# Interface edits in a minibinder against a nuclear transport factor 2 family protein

A methionine projects from a strand of the target, a nuclear transport factor 2 family protein from Caulobacteraceae, and offers a flexible, nonpolar surface to a helical minibinder of 81 residues. All structures here are computed, and every statement about binding is a prediction drawn from a modelled interface, not a measurement.

Target sequence: MEFDEIWALEKSLWLGGPDAYAGLLHPRCLMAFAEMGVLGVEAVIESLTGPRWQAVTPSDIVIAQAANDLIVFGYRASAERADAPPYRCVCTSTYLRSGDRWLVVQHQQSAEA

Starting binder sequence: MNAAERIAEVAYEAGGEFARLADELERAYERWLREGTPEARRRLRDVLREIFRRAREAGERLYKAVIADIIYLMVHHGVAQ

Structure prediction before any mutation:
Amino acid sequence: MEFDEIWALEKSLWLGGPDAYAGLLHPRCLMAFAEMGVLGVEAVIESLTGPRWQAVTPSDIVIAQAANDLIVFGYRASAERADAPPYRCVCTSTYLRSGDRWLVVQHQQSAEA
Amino acid sequence: MNAAERIAEVAYEAGGEFARLADELERAYERWLREGTPEARRRLRDVLREIFRRAREAGERLYKAVIADIIYLMVHHGVAQ
């Protein structure tokens, strides 16, 4: 899978709301965040209670296809919105192919100081 | 009403120590938005963490009323780190 294709999907984690997450996340998806621990799909979607990021820029991009149906995507994110300080982090996401779609089965952020 | 205001409203209604924490949350959130500094972020994180801890101890009703908004601020504002 080309970078442009995977980034189009990954961007939904930043800009998208509950419906976007429901379409992107594999039912068994796990996401890890410091202080909140490991969250499943229901908890992640329910936590989308407010505005989303308005822009996100990736850098230091790494794409590793570990199997025909498994891609690991790593990147540094810089996210912005008008009414909040910017946020920067280092991320990984794992995508599993399901039919004609790629779904997120894992995501983790590690914020930069 | 934003996530911090919703948490604070619930905490004010709970009273006592939660009312004090609601005041701290509103001040910490406004400072974070205004200043955007690591110090302001840490303060906001610490207040949210204390509300989370006490709500979990206080009972299911209060916890359920605030948990989604706490996760929103911690995760989707990048405050947890």

The methionine, target Met36, lies against binder helices 3 and 4. The binder also meets the target's acidic Glu35, a loop running from Leu48 to Trp53, and another from Arg81 to Pro85. Each variant is compared with the parent sequence, the best design at that point, and its edits carry forward only where stated.

## The target loops and Glu35

Editing binder Tyr72 to Lys, in helix 4, causes a large predicted loss. The tyrosine rests on target Gly50 and Pro51 and hydrogen bonds to Arg81 and the Pro51 backbone, whereas the variant cannot be placed reliably. Lysine probably lacks the flat surface this loop suits, and Arg81 may repel its charge.

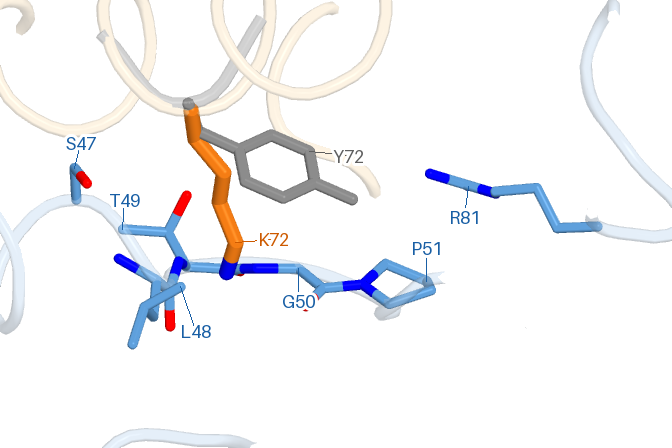
Tyr72 to Lys, overlaid on the parent pose, with the old side chain gray, the new one orange, and target Ser47 through Pro51 and Arg81 blue. Each close-up shows one of several predicted models, with close polar atoms joined by dashes; the text counts only contacts that most of the models share.

A variant combining binder Arg45 to Phe, Ala68 to Val and Ala80 to Gly is a far poorer predicted binder. In the parent sequence, Arg45 of helix 3 and Ala80 of the tail lie against target Glu35, while Ala68 of helix 4 grazes target Glu46, Ser47 and Thr49. No dependable complex emerges, and lost charge, added bulk or a looser tail could each contribute.

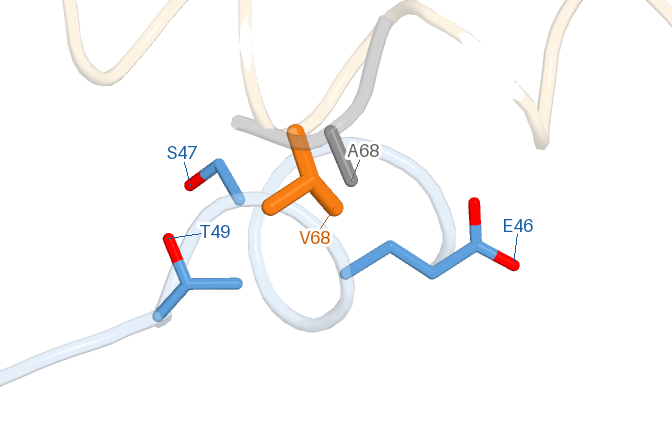
Ala68 to Val beside target Glu46, Ser47 and Thr49.

On its own, binder Arg45 to Glu is predicted to diminish binding sharply. The arginine lies along target Glu35, and with glutamate there the binding mode becomes uncertain. Both variants lacking this arginine fare badly, suggesting that the acidic target residue favors a positive neighbor.

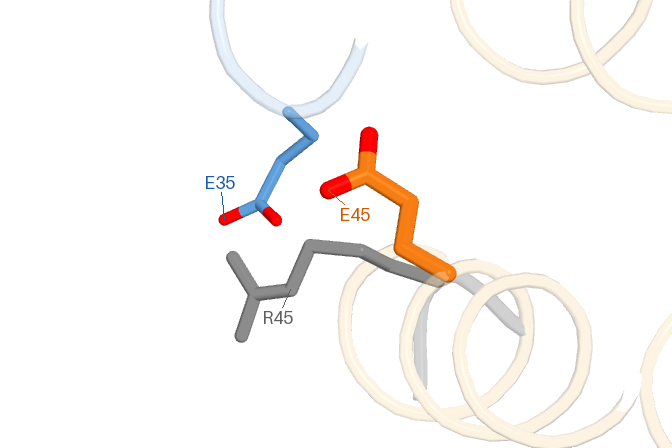
Arg45 to Glu, superimposed on the parent pose near target Glu35.

Changing binder Leu33 to Val, in helix 2, leaves predicted binding about the same. Leucine sits against target Ala84, while the shorter valine only brushes Asp83 and Pro85. This contact appears to tolerate some loosening, and the parent sequence keeps leucine.

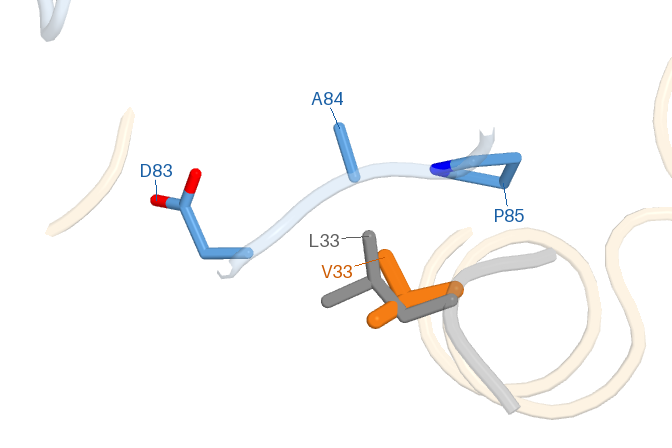
Leu33 to Val with target Asp83, Ala84 and Pro85.

## The Met36 patch and its polar borders

Together, binder Arg49 to Lys, Ile71 to Leu and Met74 to Trp underperform markedly in silico. Lysine preserves the salt bridge from helix 3 to target Glu35. In helix 4, leucine still covers target Met36, Leu39 and Ser47, and tryptophan still meets Met36. Binder Pro38 even gains a contact with target Ala113, so the contacts do not explain the loss.

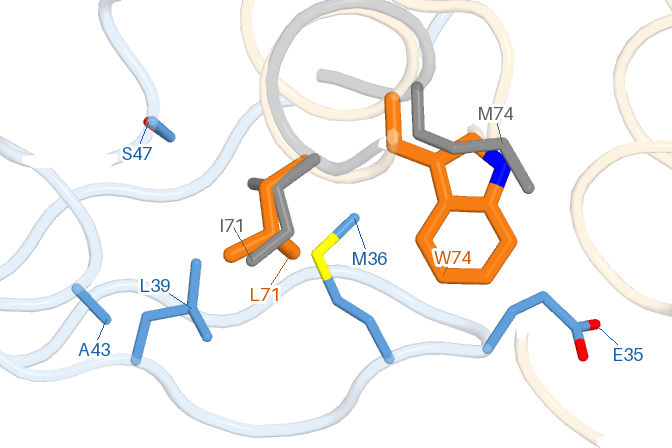
Ile71 to Leu and Met74 to Trp among target Glu35, Met36, Leu39, Ala43 and Ser47.

Editing binder Arg6 to His, Ile71 to Ser and His76 to Val is expected to reduce affinity greatly. Arg6, in helix 1, ordinarily hydrogen bonds to target Thr49, and Ile71 covers the Met36 patch. His76, in helix 4, touches target Leu48 and hydrogen bonds to Ser47, Arg52 and, through its own backbone, Trp53. The variant has no reliable placement, perhaps because shorter side chains give up polar and nonpolar contacts at once.

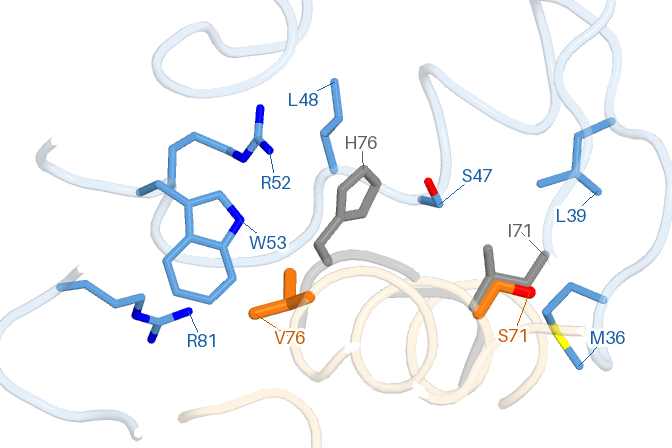
His76 to Val and Ile71 to Ser, overlaid on the parent pose near target Met36, Leu39, Ser47, Leu48, Arg52 and Trp53.

A large predicted loss follows the edit of binder Arg49 to Pro. The arginine forms a salt bridge with target Glu35, while the proline variant yields no convincing complex. Besides removing the charge, proline lacks a backbone amide hydrogen and may distort helix 3.

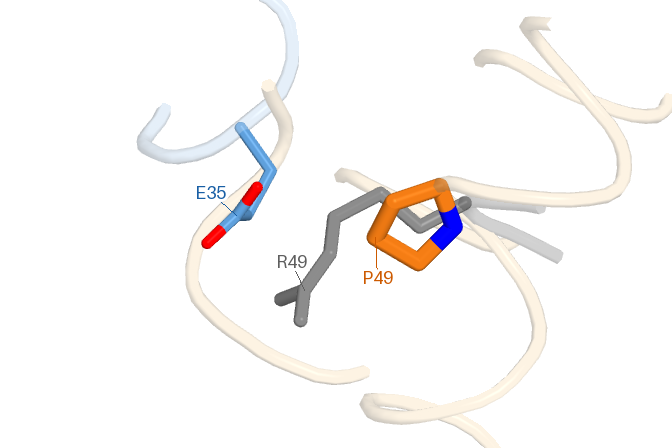
Arg49 to Pro, laid onto the parent pose beside target Glu35.

With binder Arg6 to Gln, the design is a poorer predicted binder. Arginine hydrogen bonds to both the side chain and the backbone of target Thr49, but glutamine makes no lasting contact with the target. Although it too can donate hydrogen bonds, it is probably too short to reach the loop.

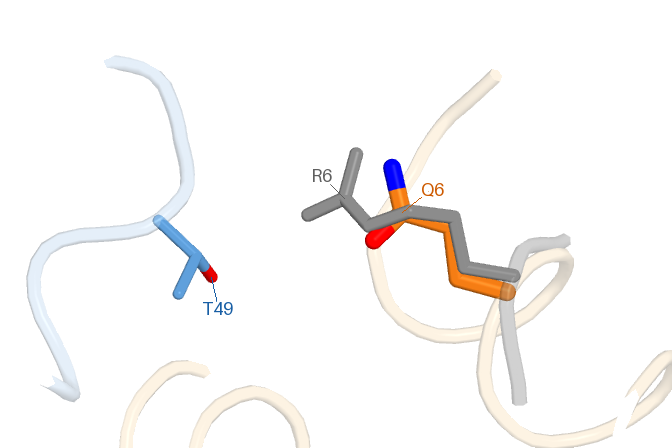
Arg6 to Gln with target Thr49.

## The binder tail and helix 4

At the binder's last residue, Gln81 to Phe is predicted to diminish binding severely. Glutamine nestles against target Ala34 and Ala111, and with phenylalanine the binder's position is unresolved. A rigid ring with no hydrogen bonding groups may fit this site badly.

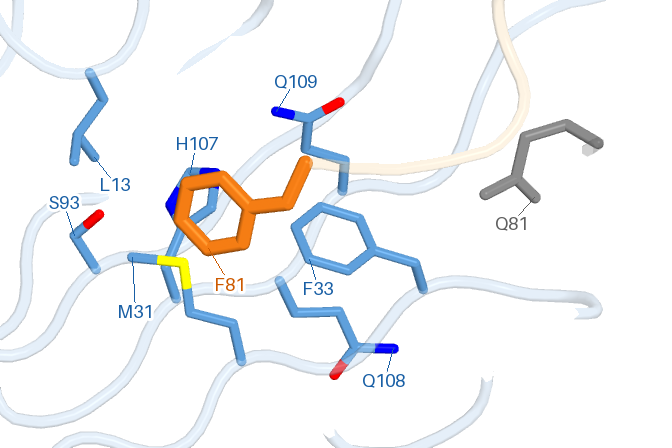
Gln81 to Phe, overlaid on the parent pose among target Leu13, Met31, Phe33, Ser93 and His107 through Gln109.

The variant carrying binder Asp69 to Gln, Met74 to Ser and Ala80 to Gln underperforms by a wide margin in silico. Position 69 trades its hydrogen bond to target Thr49 for a faint touch, serine stays against Met36, and position 80 leaves Glu35 to hydrogen bond with target Tyr87. Elsewhere, binder Arg6 loses a hydrogen bond to Thr49, and binder Gln81 leaves Ala111. A looser hold on Thr49 would agree with the result for Arg6 to Gln, although no edit is isolated here.

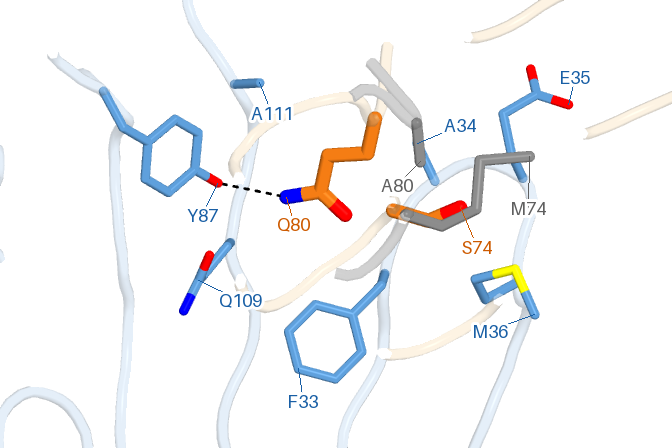
Ala80 to Gln and Met74 to Ser near target Phe33 through Met36, Tyr87, Gln109 and Ala111.

## Aromatic side chains facing Met36 and the loops

Editing binder Phe52 to Leu, in helix 3, gives a predicted gain. Phenylalanine presses on target Met36, whereas leucine only skims it, and binder Ala80 picks up a contact with target Ala34. The smaller side chain may let its neighbors settle more favorably, since the lighter contact alone does not explain the gain. Leu52 enters the parent sequence.

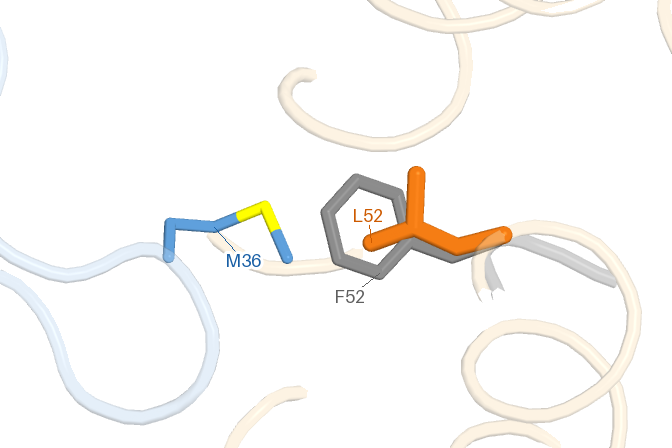
Phe52 to Leu beside target Met36.

Combining binder Trp32 to Tyr, Ala68 to Asn and Tyr72 to Thr produces a much poorer predicted binder. Position 32 keeps its contact with target Pro85, and asparagine now lies against Glu46 and Ser47. Threonine hydrogen bonds to target Ser47 and Thr49 but gives up the tyrosine's contacts with Gly50, Pro51 and Arg81.

Nearby, binder His76 and His77 gain hydrogen bonds involving backbone atoms, while binder Ile71, His76 and Ala80 lose contacts with target Leu39, Arg52 and Ala34, respectively. Removal of the ring at 72 is a plausible cause, given the lysine variant, but the other edits may share responsibility.

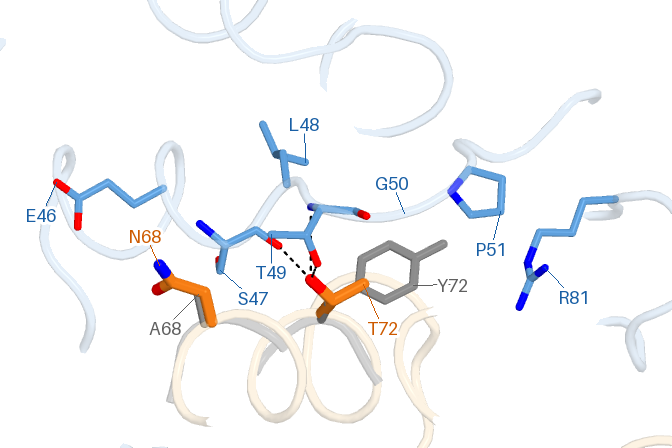
Tyr72 to Thr and Ala68 to Asn with target Glu46 through Pro51 and Arg81.

In helix 2, binder Trp32 to Gln is expected to reduce affinity substantially. The indole lies on target Pro85, and the glutamine variant has no trustworthy bound arrangement. Aromatic faces pair well with proline rings, an interaction that a flexible amide probably cannot reproduce.

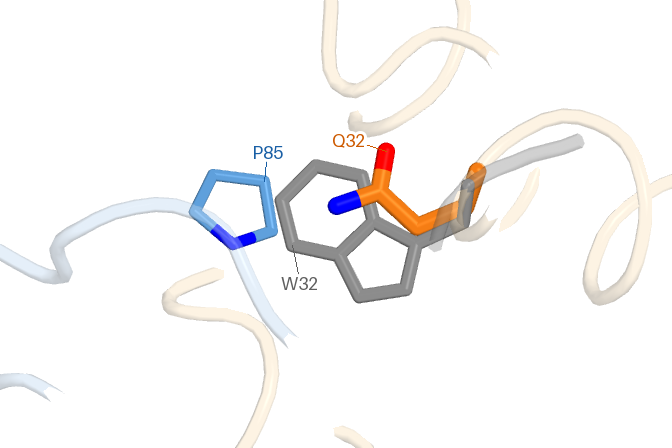
Trp32 to Gln beside target Pro85.

Binder His77 to Glu, in helix 4, is predicted to boost binding. Histidine touches and hydrogen bonds to target Arg81, whereas glutamate forms a salt bridge with it. Meanwhile, binder His76 gains a backbone hydrogen bond to target Trp53 and loses its bond to Arg52, and binder Ile70 leaves Met36. The benefit may come from the charge pairing or from the local adjustment once histidine is gone. The parent sequence takes up Glu77.

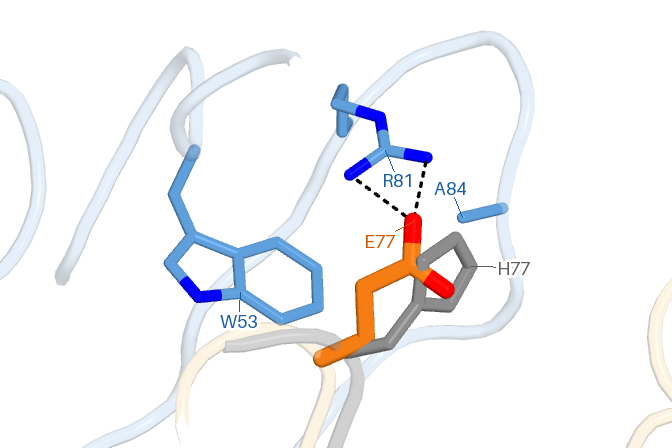
His77 to Glu with target Trp53, Arg81 and Ala84.

## Helix 1 and the binding face of helix 4

Predicted binding is essentially unchanged by editing binder Glu9 to Arg. Neither side chain at this helix 1 position engages the target consistently, which probably explains why reversing the charge matters so little. Glu9 is retained.

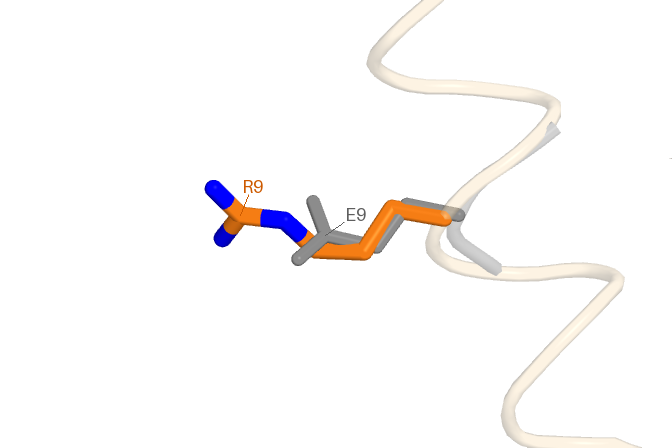
Glu9 to Arg, with no target residue near enough to be drawn.

The variant with binder Ala14 to Val, Ile71 to Arg and Glu77 to Met outperforms the parent sequence in silico. Position 14, in helix 1, has no persistent target contact before or after. Arginine covers target Met36, Leu39 and Ser47 as isoleucine does, presumably using its aliphatic stem. Methionine gives up the salt bridge and only grazes target Trp53, Arg81 and Ala84, so that charge pair appears dispensable here.

Binder Ile70 also returns to Met36, and binder Tyr72 extends its contacts to target Leu48 and Thr49. Closer seating of helix 4 may underlie the gain, but no single edit can be credited. All three pass into the parent sequence.

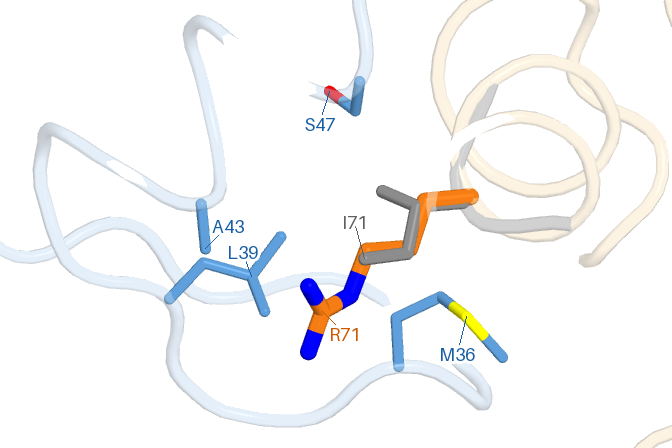
Ile71 to Arg among target Met36, Leu39, Ala43 and Ser47.

Editing binder Val75 to Arg, in helix 4, brings a large predicted loss. Valine fits against target Phe33 and Met36. Arginine keeps those contacts and adds hydrogen bonds to target Tyr21 and Ser47, but carries its charge close to target Arg52. The binder shifts: its Leu33 leaves Ala84, its Ile70 leaves Met36, and its His76 loses the bond to Ser47 while settling against Trp53. Crowding and repulsion probably outweigh the new hydrogen bonds.

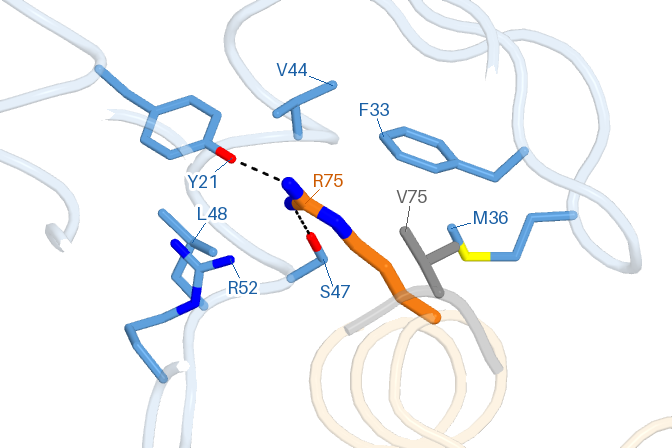
Val75 to Arg with target Tyr21, Phe33, Met36, Val44, Ser47, Leu48 and Arg52.

## The whole interface

The best design overall carries Ala14 to Val, Phe52 to Leu, Ile71 to Arg and His77 to Met, the last by way of glutamate. It is a far better predicted binder than the starting design, and its interface is modelled with confidence.

Final binder sequence: MNAAERIAEVAYEVGGEFARLADELERAYERWLREGTPEARRRLRDVLREILRRAREAGERLYKAVIADIRYLMVHMGVAQ

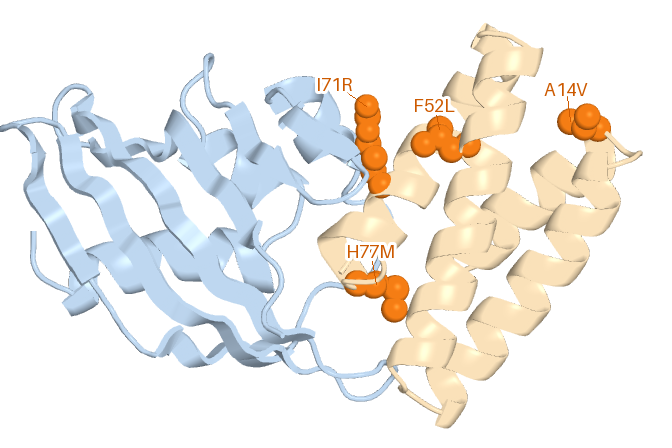
The final complex, with the target pale blue, the binder pale orange and side chains that differ from the start as orange spheres.

The predictions favor a binder whose helix 4 carries most of the interface. They point to an aromatic Tyr72 along target Leu48 through Pro51, a compact nonpolar Val75 against target Phe33 and Met36, and side chains with aliphatic surface at binder positions 70, 71 and 74 around Met36. Binder Asp69 and His76 supply hydrogen bonds to target Thr49 and Ser47, respectively, although neither is edited alone.

Around that helix, the predictions favor long, positive side chains, with binder Arg6 reaching target Thr49 and binder Arg45 and Arg49 beside target Glu35. They also favor the broad ring of binder Trp32 on target Pro85, a polar binder Gln81 near target Tyr87 and Ala111, and leucine over phenylalanine at binder position 52. Binder positions 9, 33 and 77 appear more permissive.

In the binder, the predictions argue against an acid at 45, proline at 49, phenylalanine at 81, a bulky positive residue at 75, and removal of the rings at 32 or 72. New hydrogen bonds are no assurance of a predicted gain when they come at the cost of existing packing.